# Antibody Fv design against ribonuclease P and MRP subunit p25

Target sequence: MENFRKVKTSEEESPLPFSGLPPNVVEMKVKEGSKIRNLMGFAMGRMALGETRQIVFSGCGRAVTKTITCVEIMKRKLGGLHQLTKVRYKTLKEVWEDKDPRQEGHVEHLTVHKNVPSICILLSKDPLDPNQMGYQPPEPPETLRTLRRSRRTWGPRWAMDMDNVFLLTHTVLRNLKP

Starting Fv, with each chain numbered sequentially: VH: QVQLVQSGAEVKKPGSSVKVSCKASGGSLSLAIISWVRQAPGQGLEWMGWIDLIYRETNYAQKFQGRVIITADESSNTAYMELNSLKSEDTAVYYCAKDPDPSGFSLDDDDVLYLPIWGQGTMVTVSS VL: DIVLTQTPLSLPVSLGDQASISCRSSQSVVDSDGNTNLHWYLQKPGQSPKLLIYKVSDRYSGVPDRFSGSGSGTDFTLKISRVEAEDLGVYFCSQVDDGRRITFGAGTKLELK

The predicted pose of the binder on its target:
């Protein structure tokens, strides 16, 4: 690819790996360049609507960690959310263009397909099947959690939530190997 | 439109503390960055610090490190600034100011901090 | 911290004049995302500051188009094409660094001759 530049990246469409979703479910496709503040603004705005019961966050490659971070912030802000996490490989299509056309306007294009790790996380106000792999029940409210004194006397609340993000990221990466 | 309403004027003695409140209406502080800026009489604007409610993180100007505490109570939609060990040179008007709301329409918009929304200011007078 | 130097400190004008206010930063105010975090505020007597321009040249909602911002590197300018009475007051430039720390210039007082 030394003499080519990437001009397009697209992902192959595939169904979300969750059953029972409404056809208009909100999907937050997290990219490496996405801003967490903007993602939270959009997601919180949609979930403020009473009829919006579920939201999906998805991301692949370098966006996986940011996707997990967004979900953990969302759970802290709303509370009472059920979570279902699924991991898979996703195919990206990259189109590359010749940097230095050899003759009058003839431009060569190459198409490359690659598989990258990806994560899909469903957050739901309504109960999910607790027997599914990747299910996490709602966390107790911050006030109740503080008053009851966790059996795990972990660091500050934000640090404890970031530890969960770290652990999930490592688990995802370890379990993606075929 | 979000509005910020601050607590009333206070007169304090040197060595005491003051805690100024900043209540938001017409919008939520849950995703906000709330900055505190002061202005001594006849002087310019001086940034004291902010609280970022997404990350629950604070950042203080070096001049105030160790004396200022910025907090927020999301349930009451109110931010607070506490300044300890007051001196006569702390006599000033204290403002809270809020960053713009996230757009909610474009996930790729720039995440730039500026202060479109200001409280009315709180006069704090420190005198013997 | 980044120092912002405003000139002039006082700018006497007649109504209808063009006005130009300079802000020079001690170092680059471009963040790691490539945004130039230089903003302008107006404070009228007895009032809170009001945002006029953000990111060098973007007018905030409701700000008249007679206000324009420009500049690059470390040199920035706020221009008022035709000064009106409601434009009188103190103008502050402001910057936000990569750590999101804020500083202000000393201010430029726009006043009648």
């Amino acid at each position: 690819m030394e003499n080519f530049r990437k001009v397009k990246t697209s992902e192959e469409e595939s169904p979300l790996p969750f059953s029972g979703l409404p056809p208009n479910v909100v999907e937050m496709k997290v990219k490496e360049g996405s801003k967490i503040r903007n993602l939270m603004g959009f997601a919180m705005g949609r979930m403020a609507l009473g009829e919006t019961r579920q939201i999906v966050f998805s991301g692949c490659g370098r966006a996986v960690t940011k996707t997990i971070t967004c979900v953990e912030i969302m759970k802290r802000k709303l509370g009472g959310l059920h979570q279902l996490t699924k991991v898979r490989y996703k195919t990206l299509k990259e189109v590359w263009e010749d940097k230095d056309p050899r003759q009058e306007g003839h431009v060569e294009h190459l198409t490359v397909h690659k598989n990258v790790p990806s994560i899909c996380i469903l957050l739901s106000k309504d109960p999910l099947d607790p027997n599914q792999m990747g299910y996490q029940p709602p966390e107790p409210p911050e006030t109740l959690r503080t008053l009851r004194r966790s059996r795990r006397t972990w660091g500050p609340r934000w640090a404890m939530d970031m530890d969960n993000v770290f652990l999930l990221t490592h688990t995802v990466l370890r379990n993606l190997k075929p | 439109q979000v509005q910020l309403v601050q607590s009333g004027a206070e007169v304090k003695k040197p060595g005491s503390s003051v805690k100024v409140s900043c209540k938001a209406s017409g919008g939520s502080l849950s995703l906000a960055i709330i900055s505190w800026v002061r202005q001594a009489p006849g002087q310019g604007l001086e940034w004291m610090g902010w609280i970022d409610l997404i990350y629950r993180e604070t950042n203080y100007a070096q001049k105030f490190q160790g004396r200022v505490i910025i907090t927020a109570d999301e349930s009451s939609n109110t931010a607070y600034m506490e300044l300890n060990s007051l001196k006569s040179e702390d006599t000033a008007v204290y403002y809270c100011a809020k960053d713009p709301d996230p757009s909610g329409f474009s996930l790729d918009d720039d995440d730039v901090l500026y202060l479109p929304i200001w409280g009315q200011g709180t006069m704090v007078t420190v005198s013997s | 911290d980044i120092v912002l130097t405003q000139t002039p400190l006082s700018l006497p004008v007649s109504l209808g004049d063009q006005a130009s206010i300079s802000c020079r930063s001690s170092q680059s105010v471009v963040d790691s995302d490539g945004n130039t975090n230089l903003h302008w505020y107006l404070q009228k007597p007895g009032q809170s500051p009001k945002l006029l321009i953000y990111k060098v040249s973007d007018r905030y909602s409701g700000v008249p188009d007679r206000f324009s911002g420009s500049g690059s590197g470390t040199d920035f300018t706020l221009k008022i094409s035709r000064v009106e009475a409601e434009d009188l007051g103190v103008y502050f430039c402001s910057q936000v660094d990569d750590g999101r720390r804020i500083t202000f210039g000393a201010g430029t007082k726009l006043e009648l001759k």

All structures and effects described here were computed by a predictive model, not measured.

## Trial 1: Heavy-chain L31Y and P102Y

Heavy-chain L31Y and P102Y together sharply reduced predicted binding relative to the starting Fv. L31 in CDR-H1 had rested against target M40 and M44, and P102 in CDR-H3 against target R37 and G41. The variant could not be placed reliably, perhaps because one or both tyrosines crowded this helical surface. The starting Fv remained the working design.

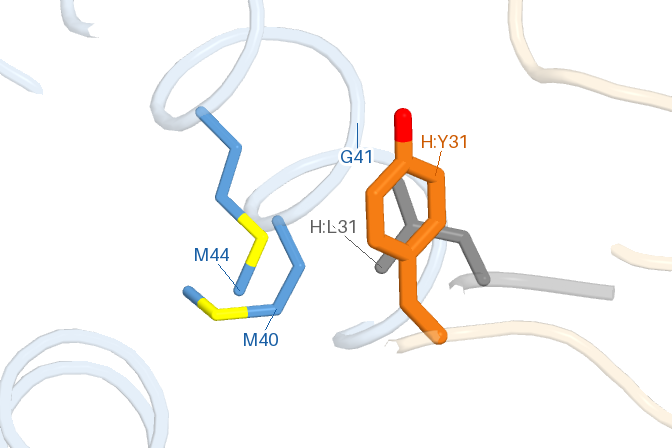
Heavy-chain L31Y near target M40, G41 and M44, with the old side chain gray, the new one orange and target residues blue. In every panel, a dashed line is a polar contact in that particular model; the text follows the consensus of the predictions, so the two can differ.

## Trial 2: Light-chain D33E

Light-chain D33E, in CDR-L1, left predicted binding about the same and was not kept. Both acids formed a salt bridge with target K35, whose flexible side chain could apparently accommodate either length.

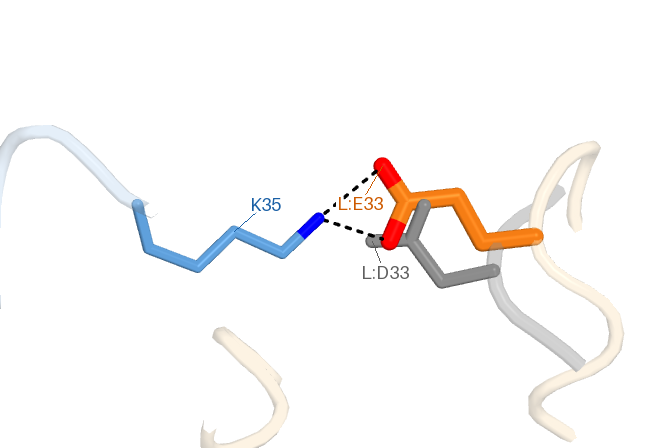
Light-chain D33E beside target K35.

## Trial 3: Heavy-chain S106G and light-chain G99S

With heavy-chain S106G and light-chain G99S, predicted binding improved, and both were carried forward. In CDR-H3, S106 had only grazed target N38, whereas G106 hydrogen-bonded to it through the backbone. Heavy-chain Y55 also gained contact with target I73, and heavy-chain D108 bonded to the backbone of target S34. Position 99, in CDR-L3, had no consistent target contact before or after. Glycine may have helped CDR-H3 settle, but neither substitution was tested alone.

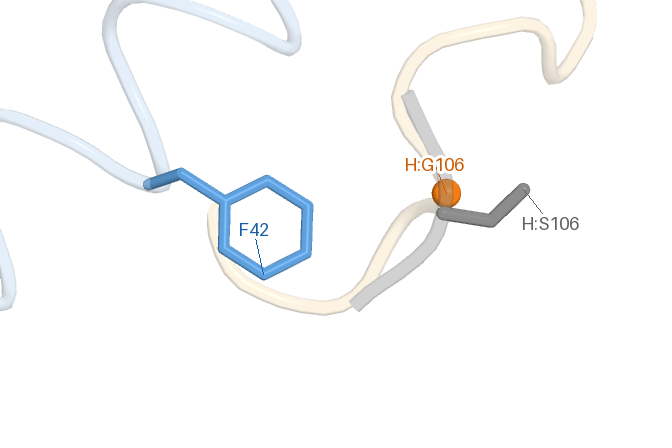
Heavy-chain S106G near target F42, with the old binder overlaid on the new pose.

## Trial 4: Heavy-chain S103A

Heavy-chain S103A made no appreciable difference to predicted binding and was set aside. Although the pose moved, alanine lay against target G41 as serine had, suggesting that this CDR-H3 position did not need a hydroxyl.

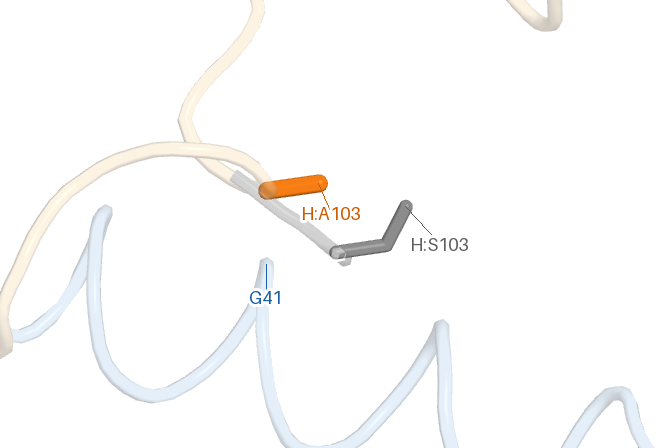
Heavy-chain S103A beside target G41.

## Trial 5: Heavy-chain D52T and Y55L

The CDR-H2 pair of heavy-chain D52T and Y55L was predicted to destabilize the complex greatly and was dropped. Neutral threonine could not replace the salt bridge from D52 to target R37. Leucine retained tyrosine's contact with target I36 but not I73. The pose shifted, and heavy-chain S30 and L53 lost their backbone hydrogen bonds to target K77, though other bonds formed nearby. The missing charge was a plausible cause, but the two effects were not separated.

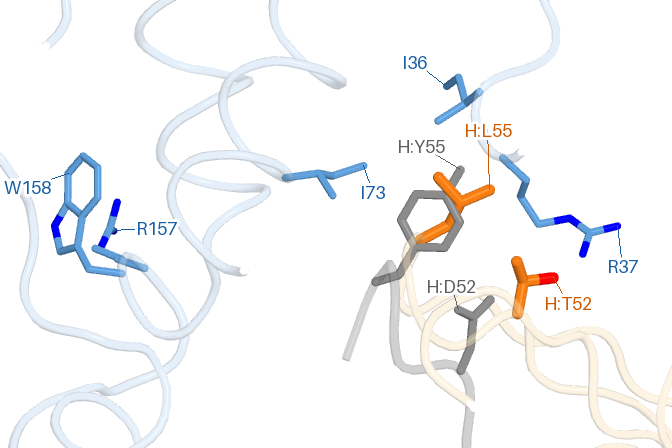
Heavy-chain D52T and Y55L near target I36, R37 and I73.

## Trial 6: Heavy-chain Y55E

After heavy-chain Y55E, the Fv was about as likely to bind, by the model, and the working design stood. Glutamate gave up tyrosine's nonpolar contacts with target I36 and I73 as the pose shifted. The ring therefore seemed dispensable, pointing toward D52T as the costlier substitution in trial 5.

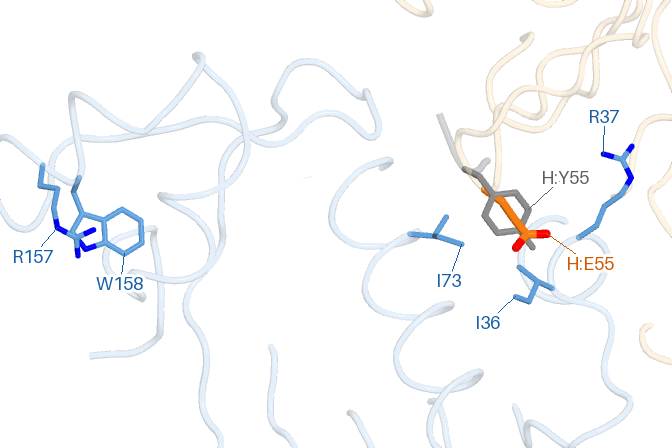
Heavy-chain Y55E near target I36, R37 and I73.

## Trial 7: Heavy-chain T58S and L107Y

Predicted binding was essentially unchanged by heavy-chain T58S and L107Y, and neither was kept. Position 58, in CDR-H2, made no lasting target contact with either residue. In CDR-H3, Y107 preserved leucine's contact with target L39 and its backbone bond to target K35, while also reaching target M28 and S34. The pocket apparently had room for a ring, without a net benefit.

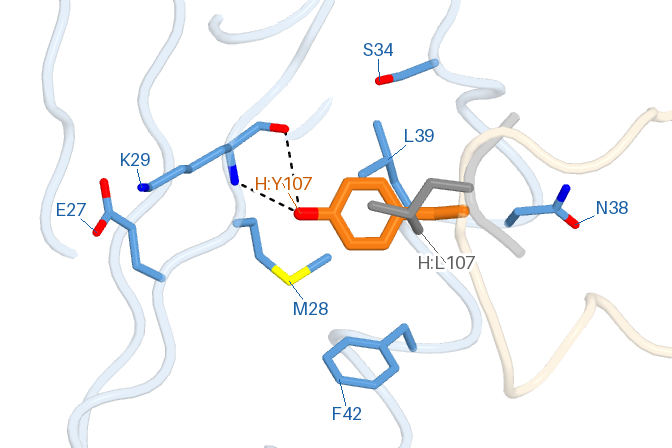
Heavy-chain L107Y near target M28, S34, L39 and F42.

## Trial 8: Heavy-chain I33L

Heavy-chain I33L, in CDR-H1, made the Fv far less likely to bind, by the model, and was discarded. Isoleucine had lain against target R37, but leucine did not. In the shifted pose, heavy-chain D52 lost its salt bridge to that arginine, and heavy-chain G106 and D109 lost their backbone bonds to target N38. Since the two isomers differ only in branching, the fit around target R37 probably depended on precise shape.

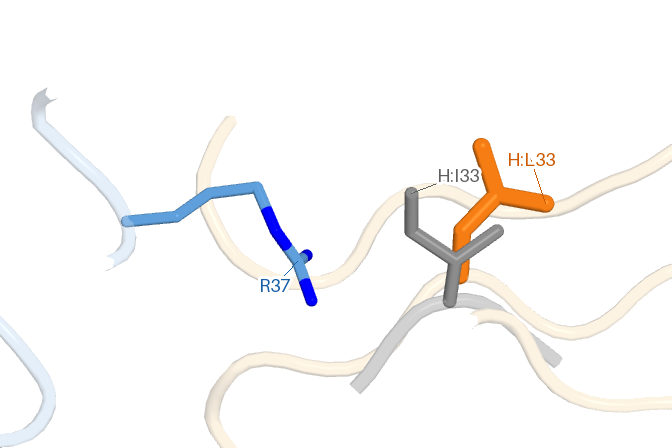
Heavy-chain I33L beside target R37.

## Trial 9: Heavy-chain G106H

Heavy-chain G106H neither improved nor reduced predicted binding noticeably, so glycine stayed. The pose moved, but histidine maintained the backbone hydrogen bond to target N38. Serine had also made it in trial 2, so the bond did not require glycine.

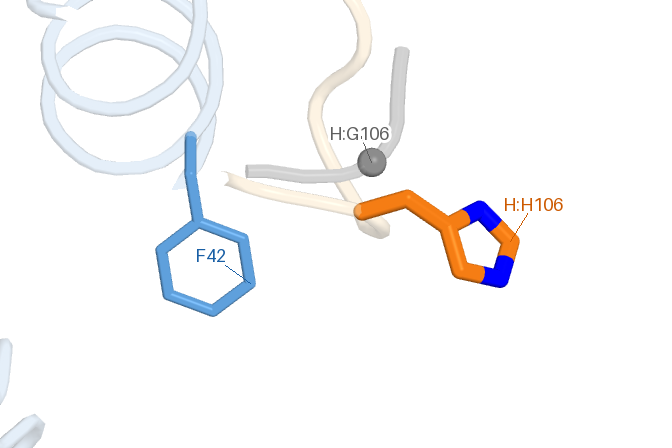
Heavy-chain G106H near target F42.

## Trial 10: Heavy-chain E57D and P102A

Combining heavy-chain E57D and P102A left predicted binding level, and the pair was not adopted. Neither acid at CDR-H2 position 57 engaged the target consistently. In a shifted pose, A102 kept proline's contact with target R37 but lost G41. Proline's rigid ring thus appeared replaceable by a small side chain.

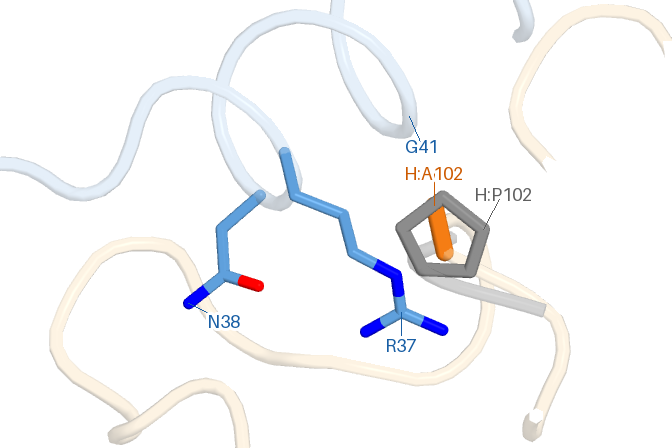
Heavy-chain P102A near target R37, N38 and G41.

## Trial 11: Heavy-chain Y55I and S103N

Heavy-chain Y55I with S103N reduced predicted binding, and both were dropped. I55 only brushed target I36 and I73, and N103 largely lost serine's contact with target G41. The pose shifted, breaking backbone bonds from heavy-chain G106 to target N38 and from heavy-chain L107 to target K35. Because Y55E had been tolerated, losing the ring seemed an insufficient explanation. Asparagine's bulk or isoleucine's branching may have interfered.

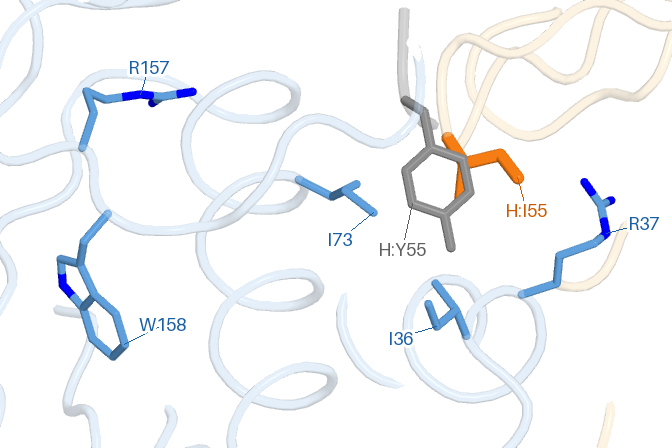
Heavy-chain Y55I near target I36, R37 and I73.

## Trial 12: Heavy-chain I54L

Heavy-chain I54L, in CDR-H2, had little effect on predicted binding and was not retained. Leucine kept isoleucine's contacts with target R37 and I73 and added M40, while the salt bridge from heavy-chain D99 to target R37 disappeared. Unlike position 33, this site seemed to accept either isomer.

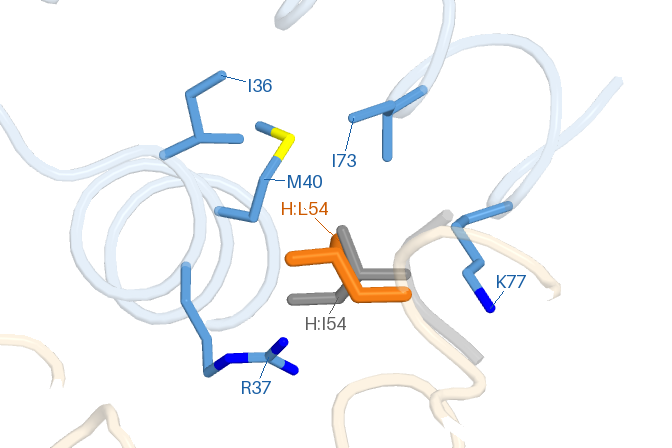
Heavy-chain I54L among target I36, R37, M40, I73 and K77.

## Trial 13: Heavy-chain F105R

Heavy-chain F105R, in CDR-H3, was predicted to stabilize the complex and joined the working design. Phenylalanine had simply leaned on target N38. Arginine kept that contact and added a hydrogen bond, a likely better match for an amide. Heavy-chain D108 also gained a salt bridge to target K31. These gains apparently outweighed the loss of bonds from heavy-chain D99, L107 and D108 to target R37, K35 and S34, respectively.

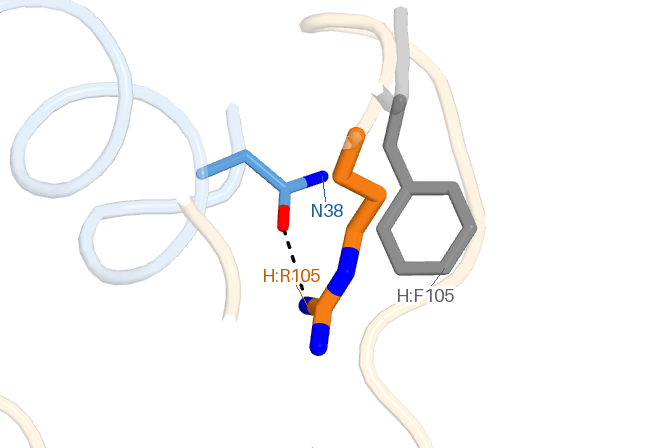
Heavy-chain F105R beside target N38.

## Trial 14: Heavy-chain D52W

With heavy-chain D52W, the Fv was less likely to bind, by the model, so aspartate stayed. Bulky, uncharged tryptophan lost the salt bridge to target R37, and the shifted pose separated heavy-chain P102 and S103 from target G41. Heavy-chain D99 regained its bridge to target R37 but evidently could not compensate. Together with trial 5, this suggested a preference for an acid at position 52.

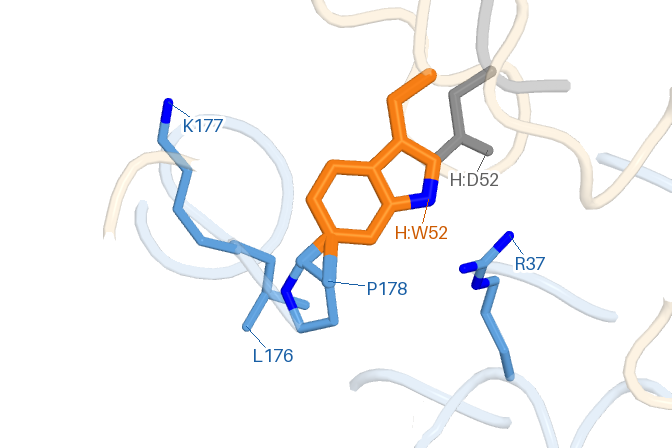
Heavy-chain D52W near target R37, L176, K177 and P178.

## Trial 15: Heavy-chain I54L

Retested alongside heavy-chain R105, heavy-chain I54L again left predicted binding about the same and was not kept. Both isomers touched target R37, M40 and I73, consistent with an interchangeable hydrophobic role.

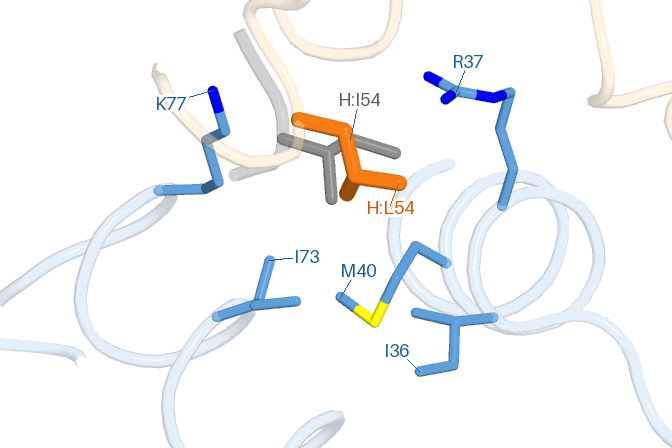
Heavy-chain I54L among target I36, R37, M40, I73 and K77.

## Final design and target preferences

The best design came from trial 13 and carried heavy-chain F105R and S106G plus light-chain G99S. Its interface was confidently modelled, and predicted binding was much improved over the start.

Final sequence: VH: QVQLVQSGAEVKKPGSSVKVSCKASGGSLSLAIISWVRQAPGQGLEWMGWIDLIYRETNYAQKFQGRVIITADESSNTAYMELNSLKSEDTAVYYCAKDPDPSGRGLDDDDVLYLPIWGQGTMVTVSS VL: DIVLTQTPLSLPVSLGDQASISCRSSQSVVDSDGNTNLHWYLQKPGQSPKLLIYKVSDRYSGVPDRFSGSGSGTDFTLKISRVEAEDLGVYFCSQVDDSRRITFGAGTKLELK

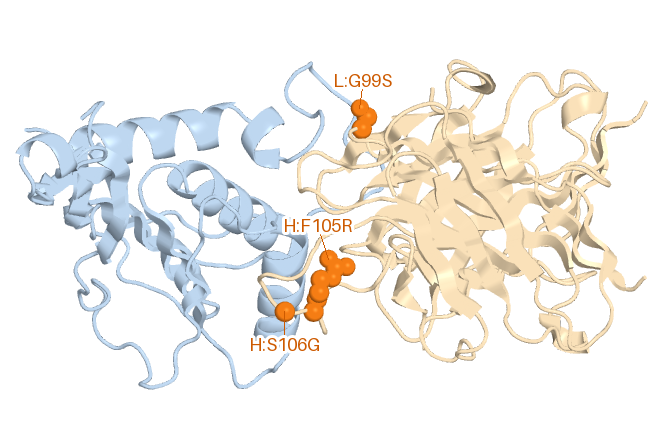
The final complex, with the target pale blue, the binder pale orange and side chains that differ from the start as orange spheres.

The predictions favored a close fit around target R37, with isoleucine at heavy-chain 33 and aspartate at heavy-chain 52, accompanied by the untested heavy-chain D111. At target N38, they favored hydrogen bonding from arginine at heavy-chain 105 and from the CDR-H3 backbone.

Hydrophobic side chains covered the neighboring surface: heavy-chain L31 on target M40 and M44, isoleucine or leucine at heavy-chain 54 on target M40 and I73, and leucine or tyrosine at heavy-chain 107 on target M28 and L39. Acids at light-chain 33 and heavy-chain 74 and 108 paired with target K35, K77 and K31, respectively.

The predictions argued against altering the branching at heavy-chain 33 or removing the charge at heavy-chain 52. Less certainly, since the evidence came from paired substitutions, they favored avoiding larger side chains at heavy-chain 31, 102 and 103, where the Fv lay close against the target helix.